User: The target is a PEP-utilizing enzyme from Proteus, possibly just one domain of it: MPNSINTNEHQLKGLAGSAGIIEGEVYLVHGPENFAEFPQNAILVARTTNPAWTALFYRASGIITESGGPLSHGAVTARELGLPAIMGVRNVLNILKNGQRVKVDGQKGVIEILS

The starting antibody Fv is: VH: EVQLVQSGAEVKKPGASVKVSCKASGYDITESGTYWVRQAPGQGLEWIGEIILILKLINFNEKFKSRATLTVDTSTSTAYLELSSLRSEDTAVYYCARSFPEPYWGQGTLVTVSS VL: DIQMTQSPSSLSASVGDRVTITCKASQNIRRKLAWFQQKPGKAPKGLIYSATRLQSGVPSRFSGSGSGTDFTLTISSLQPEDFATYYCQQRFSDPWTFGQGTKVEIK

In silico complex, binder last:
Amino acid sequence: MPNSINTNEHQLKGLAGSAGIIEGEVYLVHGPENFAEFPQNAILVARTTNPAWTALFYRASGIITESGGPLSHGAVTARELGLPAIMGVRNVLNILKNGQRVKVDGQKGVIEILS
Amino acid sequence: EVQLVQSGAEVKKPGASVKVSCKASGYDITESGTYWVRQAPGQGLEWIGEIILILKLINFNEKFKSRATLTVDTSTSTAYLELSSLRSEDTAVYYCARSFPEPYWGQGTLVTVSS
Amino acid sequence: DIQMTQSPSSLSASVGDRVTITCKASQNIRRKLAWFQQKPGKAPKGLIYSATRLQSGVPSRFSGSGSGTDFTLTISSLQPEDFATYYCQQRFSDPWTFGQGTKVEIK
């Protein structure tokens, strides 16, 4: 199995996007309809990102995406801001839920589900 | 080039309201946020609040929440701070600034509240 | 509210000196810290954002370091135009709060 799908029920893997370690609560953003409810310092979880989403990065404490890699807009922006980020976590929007606490290790590309 | 130009100085009596404008150029005001800060004579800087249209977000320092209103007129690229029920301790220079990526500041608007 | 405490409150220095200003947050703010310069009668000017990133157009003699609770602004070789008051600001949690300022004076 690729690193983005993990047999450990408490751990997910993806591609390193931006180094750093952060614990926080997940908030799923499927599109602009979720922007207003995005909590300060939440872990942003999305399918992908684009430049219009830059405002969320400034409010997020970490980034997780289903698609993209180290050269994606999301990874580049996260590195510019010093935000821990993991890209290419297959199916992550169906695995994580709003309010779950996770630990994101952006250098290792590892997400640990804490609660 | 990014530039924020504020309205001119105001003299107000206690109990009145003031509305300070902040015209943005060199960027799309809707793709960033605008925040407001004041500086009383000889004092430090005090954050008032922030408006970010794309996030449908208006945040205030709780100190000002009941008296402050933040708006943006997208047709003129102008942000506004309105502060009501003015007191002498509201005498300050009021600044607007771009929220991200890099803050650029307006030149400041002196608001003097006196009998 | 997150309290930001700067040290020192003021300092005297000569052109060419290395100047270090510290900022301590009352709780972990990650890297969500900015540094501003303000000269008398002027608006603040951004220097550093995200704790370490130099704002466009700012001379390379300015640098920022730190994360968590302890942050430093360094001016490697003080120039005449650098005599000003310097503020840190956290952007981790509302309300955004500033340090009380550090005045850098000639001599």
């Amino acid at each position: 199995m690729p690193n983005s799908i993990n047999t450990n029920e408490h751990q997910l893997k993806g591609l390193a996007g931006s180094a750093g370690i952060i614990e926080g609560e997940v908030y799923l953003v499927h599109g602009p309809e979720n922007f207003a409810e995005f909590p300060q310092n939440a872990i942003l979880v999305a399918r992908t990102t684009n430049p219009a989403w830059t405002a969320l990065f400034y409010r997020a404490s970490g980034i997780i995406t289903e698609s993209g890699g180290p050269l994606s807009h999301g990874a580049v922006t996260a590195r510019e801001l010093g935000l821990p980020a993991i890209m290419g976590v297959r199916n992550v929007l169906n695995i994580l839920k709003n309010g779950q606490r996770v630990k994101v290790d952006g250098q290792k590309g590892v997400i640990e589900i804490l609660s | 080039e990014v530039q924020l130009v504020q309205s001119g100085a105001e003299v107000k009596k206690p109990g009145a309201s003031v509305k300070v404008s902040c015209k943005a150029s060199g960027y799309d005001i809707t793709e960033s946020g605008t925040y407001w800060v004041r500086q009383a004579p000889g004092q430090g800087l005090e954050w008032i609040g922030e408006i970010i249209l794309i996030l449908k977000l208006i945040n205030f320092n709780e100190k000002f929440k009941s008296r402050a209103t933040l708006t943006v007129d997208t047709s003129t690229s102008t942000a506004y701070l309105e502060l009501s029920s003015l007191r002498s301790e509201d005498t300050a220079v009021y600044y607007c600034a771009r929220s991200f990526p890099e803050p650029y500041w307006g030149q400041g608007t002196l608001v003097t509240v006196s009998s | 509210d997150i309290q930001m405490t700067q040290s020192p409150s003021s300092l005297s220095a000569s052109v060419g000196d290395r100047v270090t200003i510290t900022c301590k947050a009352s709780q972990n703010i990650r890297r969500k810290l900015a540094w501003f310069q303000q000269k008398p009668g002027k608006a603040p000017k951004g220097l550093i954002y995200s704790a370490t990133r130099l704002q466009s157009g700012v001379p390379s003699r300015f640098s920022g370091s730190g994360s968590g609770t302890d942050f430093t602004l360094t001016i490697s070789s003080l120039q005449p135009e650098d005599f000003a008051t310097y503020y840190c600001q956290q952007r981790f949690s509302d309300p955004w709060t500033f340090g009380q300022g550090t005045k850098v004076e000639i001599k």

Where do they meet?

Model: The site combines helical residues, including F35, A55, Y58, R59, E80 and L81, with loop residues such as Q40 and N41. Binder residues are always labelled heavy or light, numbered sequentially along each chain; unlabelled residues are the target's. All structures and binding effects here come from prediction, not laboratory measurement.

User: Round one tries heavy F100->L and heavy P101->D in CDR-H3. What happens?

Model: Predicted binding is much weaker than at the start. The leucine keeps the phenylalanine's neighbours, A55 and Y58, and the aspartate, like the proline, only grazes Y58. These contacts don't explain the loss.

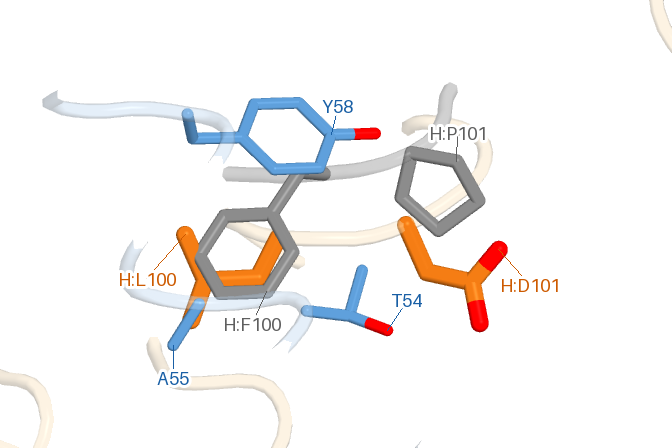
Heavy F100->L and P101->D beside target T54, A55 and Y58, with old side chains gray, new ones orange and target residues blue. Only one of the repeated predictions is pictured each time, with dashes for its possible hydrogen bonds; a bond that most other predictions lack is treated as absent in the text.

User: What about heavy L55->F, K56->Y, F100->W and P101->F?

Model: That is a large predicted loss, with no reliable placement of the antibody. Heavy L55 in CDR-H2 originally nestles among F35, A55, L56 and R59. So many bulkier side chains may simply not fit.

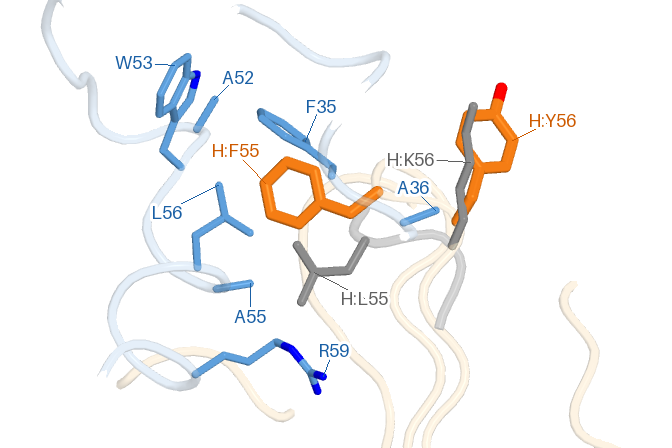
Heavy L55->F and K56->Y near target F35, A36 and L56.

User: And heavy I54->V, L55->P and F100->L, with light R53->M?

Model: It comes out behind in the prediction. The valine loses F35, the proline loses A55 and R59, and the leucine trades A55 for L81. The methionine cannot keep the arginine's hydrogen bond to the E80 backbone. Thinner packing probably outweighs new heavy E50 contacts with Y58 and R59.

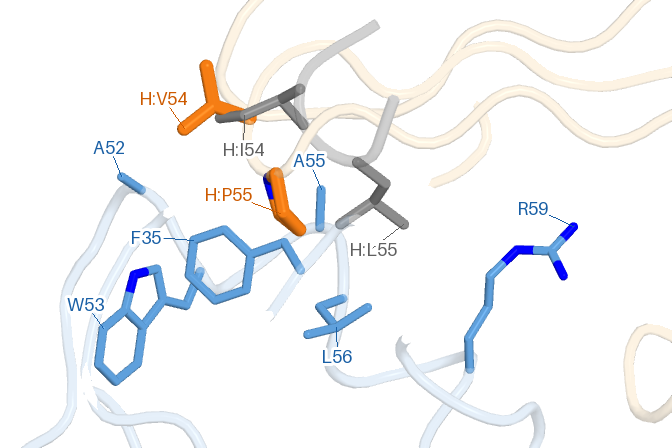
Heavy L55->P and I54->V near target F35, A52 and L56.

User: How do heavy I54->P, L55->G, L57->N and P101->D fare?

Model: Predicted binding is reduced. The pose shifts, and glycine gives up the leucine's hydrophobic packing. The asparagine leaves R59 to hydrogen-bond with the F35 and A36 backbone. The aspartate gains a backbone bond with Y58 but lies near E80, where like charges may repel.

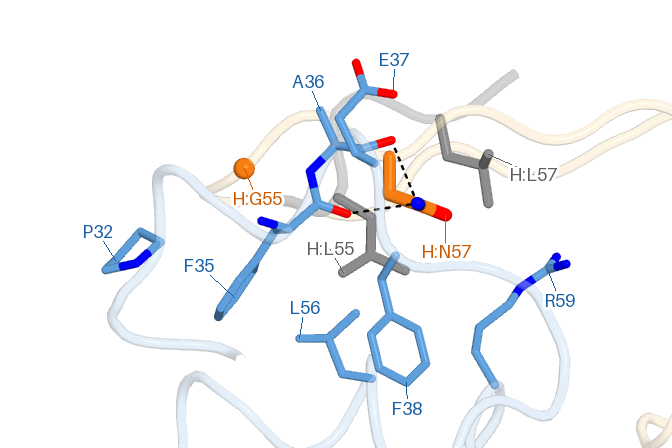
Heavy L55->G and L57->N near target F35, A36 and R59.

User: Next are light S50->L and F92->L.

Model: Predicted binding is essentially unchanged. Light L50 rests against L81, which serine only brushes, while light K32 loses its hydrogen bond to N41. Light L92 keeps the bonds to Q40 and N41, which use its backbone and need no ring.

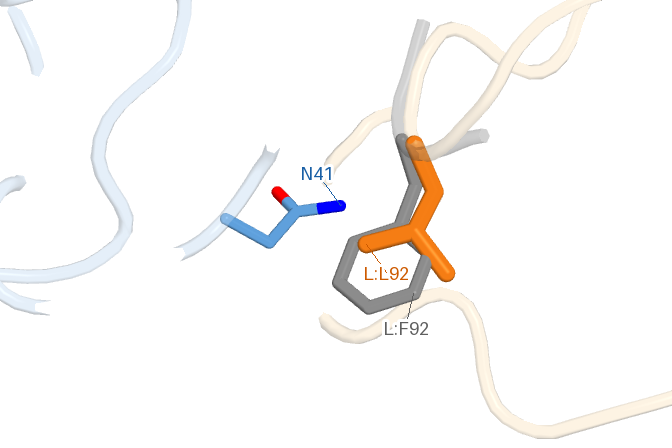
Light F92->L beside target N41.

User: What do heavy F100->Y and light S50->T do?

Model: The prediction hardly moves. The tyrosine keeps Y58 but loses A55, and threonine stays as loosely against L81 as serine. A new salt bridge from heavy E50 to R59 may compensate.

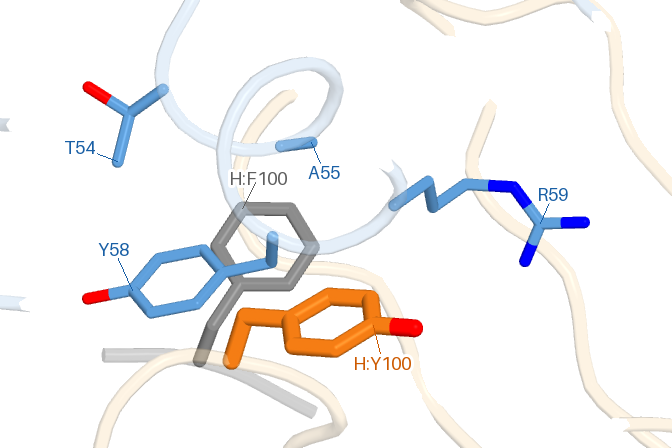
Heavy F100->Y near target A55 and Y58.

User: And heavy P101->N with light R91->I?

Model: The pair comes out about level in the prediction. The asparagine adds a backbone hydrogen bond with Y58, and the isoleucine lies against that residue, whereas the arginine only skims Q40. The starting design remains the running best.

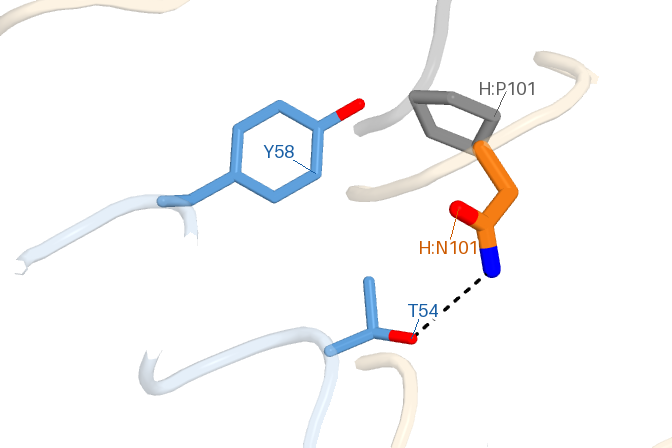
Heavy P101->N near target T54 and Y58.

User: Round eight combines heavy K56->E with light R30->N, R53->H and W96->P.

Model: Predicted binding is stronger, making this the running best. Heavy E56 and light N30 keep their predecessors' contacts with A36 and I22, and light position 96 still has no lasting contact. The histidine hydrogen-bonds to the backbone of R79 instead of E80. Heavy E50 and heavy I52 now meet Y58, the former adding a hydrogen bond. Better enclosure of that ring may help, but no single edit can take credit.

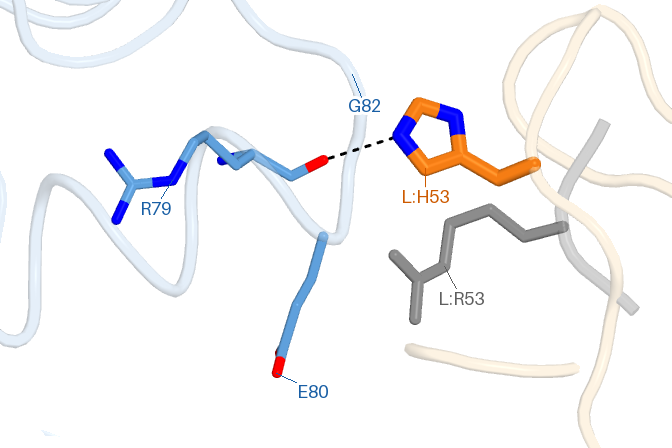
Light R53->H near target R79 and E80.

User: On that design, what about heavy L55->I and F100->I?

Model: It is predicted to bind more weakly. Heavy position 55 loses R59, heavy position 100 loses T54, and heavy E50 and heavy I52 let go of Y58. Isoleucine is hydrophobic too, but its branching near the backbone may fit less well.

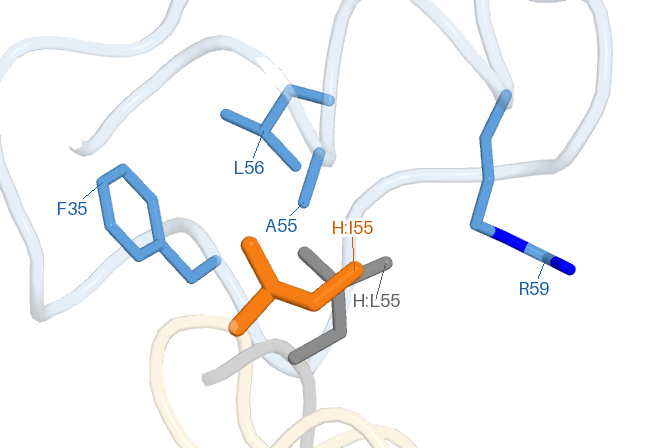
Heavy L55->I near target F35, L56 and R59.

User: What does light F92->Y do alone?

Model: Predicted binding stays about the same. Tyrosine keeps the backbone bonds to Q40 and N41 and still leans on N41, while light K32 loses its bond to the Y58 backbone. The hydroxyl finds no evident use.

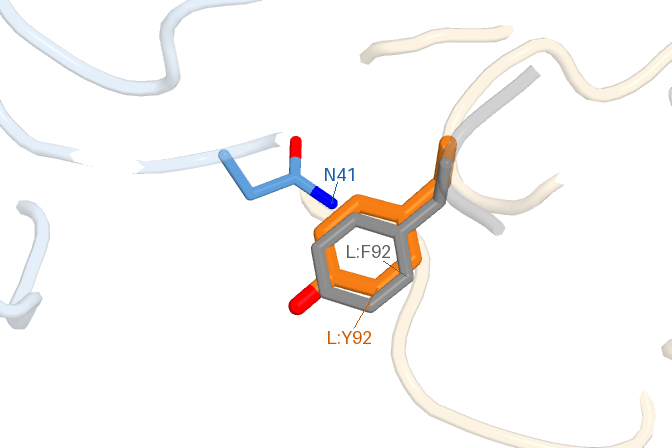
Light F92->Y beside target N41.

User: And light R91->T alone, in CDR-L3?

Model: This is a predicted gain, and it becomes the running best. The arginine had been touching and hydrogen-bonding to Y58, whereas threonine merely brushes Q40, so the contacts don't explain it. Possibly a long, charged side chain is costly to accommodate here.

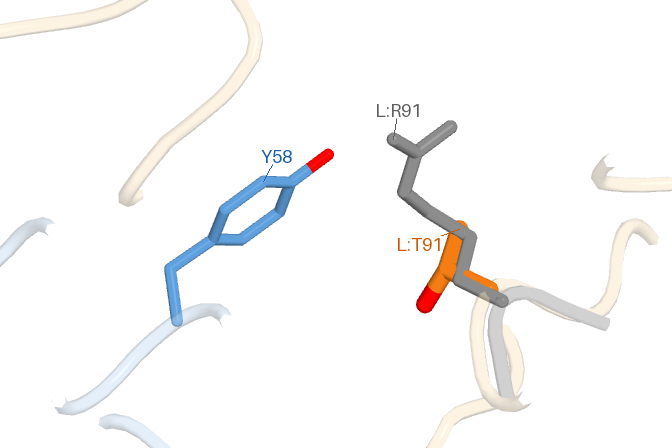
Light R91->T near target Y58.

User: Next come heavy P103->H and light S50->V.

Model: Predicted binding is improved, and both edits join the running best. Heavy position 103 has no lasting target contact either way. Valine gives up the serine's hydrogen bond to the L81 backbone but offers that leucine a nonpolar partner. Light K32 gains a hydrogen bond to N41, and light Y49 to E80. Either edit could be responsible.

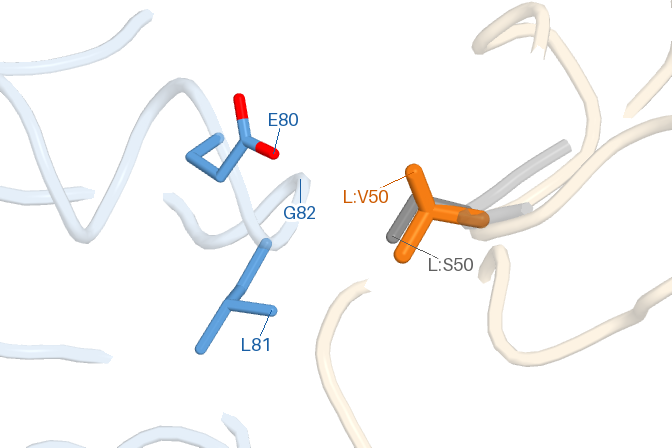
Light S50->V near target E80 and L81.

User: What about light V50->K?

Model: It falls far behind in the prediction. Lysine still reaches L81, but the hydrogen bonds from light Y49 to E80 and from the light D94 backbone to Q40 disappear. Serine, threonine, leucine and valine all appear tolerated here, so a long, charged side chain likely suits this hydrophobic spot poorly.

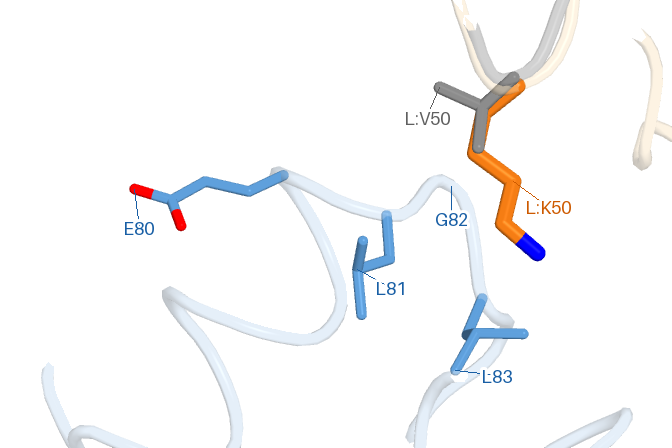
Light V50->K near target E80, L81 and L83.

User: How about heavy E56->K with light H53->R, F92->Y and D94->T?

Model: Predicted binding is weaker. The lysine loosens from A36, the arginine keeps the backbone bond with R79 but not E80, and the tyrosine preserves its contacts. Threonine forfeits the aspartate's hydrogen bonds to Q40 and salt bridge to R59, a plausible cost, though heavy E50 and light Y49 also lose hydrogen bonds.

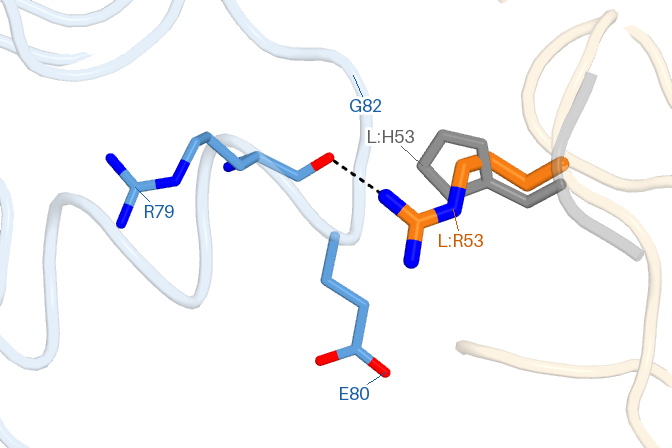
Light H53->R near target R79 and E80.

User: And heavy L57->A with light H53->R?

Model: The predicted loss is large. Alanine is too short to replace the leucine's packing along R59, and the arginine bonds to the E80 backbone but not R79. The light Y49 bond to E80 and the light D94 backbone bond to Q40 also go. Either edit may be to blame.

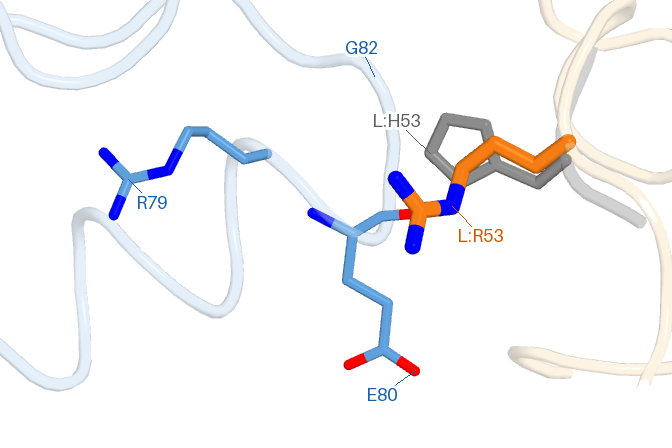
Light H53->R near target R79, E80 and G82.

User: What follows from heavy S99->Y with light Y49->W, F92->Y and D94->E?

Model: The design is predicted to bind far more weakly. Heavy Y99 makes less contact with Y58 than serine does, and heavy E50 and heavy I52 lose contacts there too. Tryptophan spreads across Y58, E80 and L81 but drops the hydrogen bond to E80. Light Y92 keeps its contacts, while glutamate retains the R59 salt bridge without the Q40 bonds. The added bulk may crowd Y58.

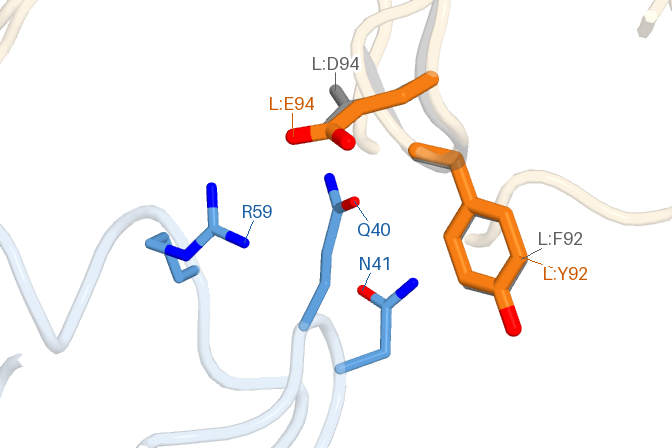
Light F92->Y and D94->E near target Q40, N41 and R59.

User: And heavy L57->F with light R31->K, K32->R and Y49->R?

Model: Predicted binding is sharply reduced. The phenylalanine still meets R59, light K31 loses a faint contact with G82, and light R32 keeps the Y58 and A60 backbone bonds but loses N41. Light R49 forms a salt bridge with E80, yet the tyrosine's packing there goes, as does that of light H53. The charge pair apparently cannot offset the losses.

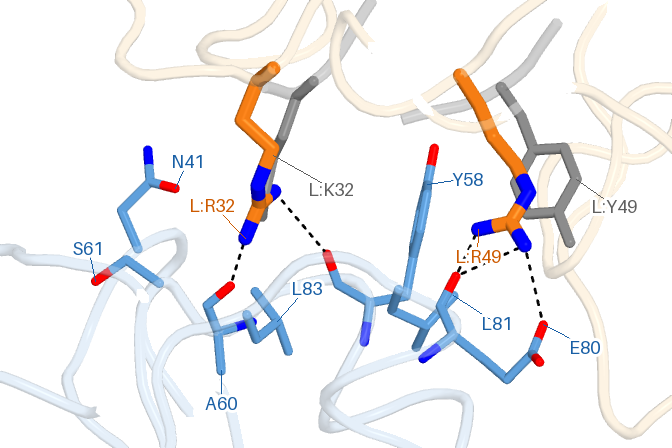
Light K32->R and Y49->R near target N41, Y58 and E80.

User: Which design is best overall?

Model: The one from round twelve, predicted to bind far more tightly than the start, with a confidently modelled interface. It carries heavy K56->E and P103->H, plus light R30->N, S50->V, R53->H, R91->T and W96->P.

Its sequence is: VH: EVQLVQSGAEVKKPGASVKVSCKASGYDITESGTYWVRQAPGQGLEWIGEIILILELINFNEKFKSRATLTVDTSTSTAYLELSSLRSEDTAVYYCARSFPEHYWGQGTLVTVSS VL: DIQMTQSPSSLSASVGDRVTITCKASQNINRKLAWFQQKPGKAPKGLIYVATHLQSGVPSRFSGSGSGTDFTLTISSLQPEDFATYYCQQTFSDPPTFGQGTKVEIK

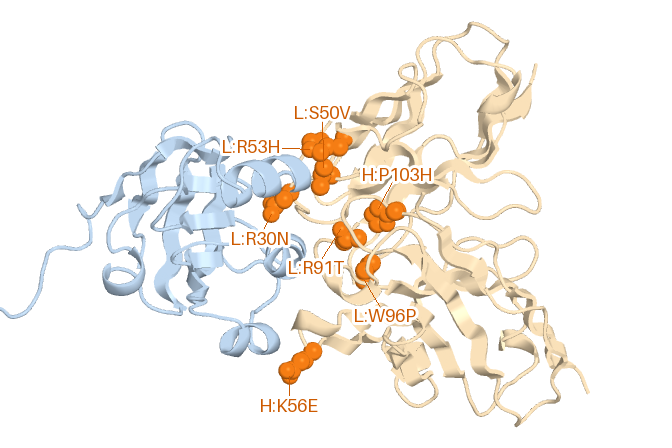
The final complex, with the target pale blue, the binder pale orange and side chains changed from the start as orange spheres.

User: So what does this target want from a binder?

Model: The predictions favor medium-sized hydrophobic side chains at heavy I54, L55 and L57, covering the surface from F35 to R59. Y58 is best surrounded by heavy E50, I52, S99 and F100, with an aromatic ring at heavy position 100.

They also favor an uncharged residue such as light V50 against L81, and a small one at light position 91. Hydrogen bonds come from light Y49 and H53 around E80, light K32 at N41 and the nearby backbone, and light D94 at Q40, which also pairs its charge with R59. Light position 92 bonds through its backbone and accepts phenylalanine, leucine or tyrosine.

The clearest things to avoid are lysine at light position 50 and arginine at light position 91. Shrinking the CDR-H2 hydrophobic residues, adding several bulky rings or replacing light D94 also looks unfavorable, though that evidence comes only from combined edits.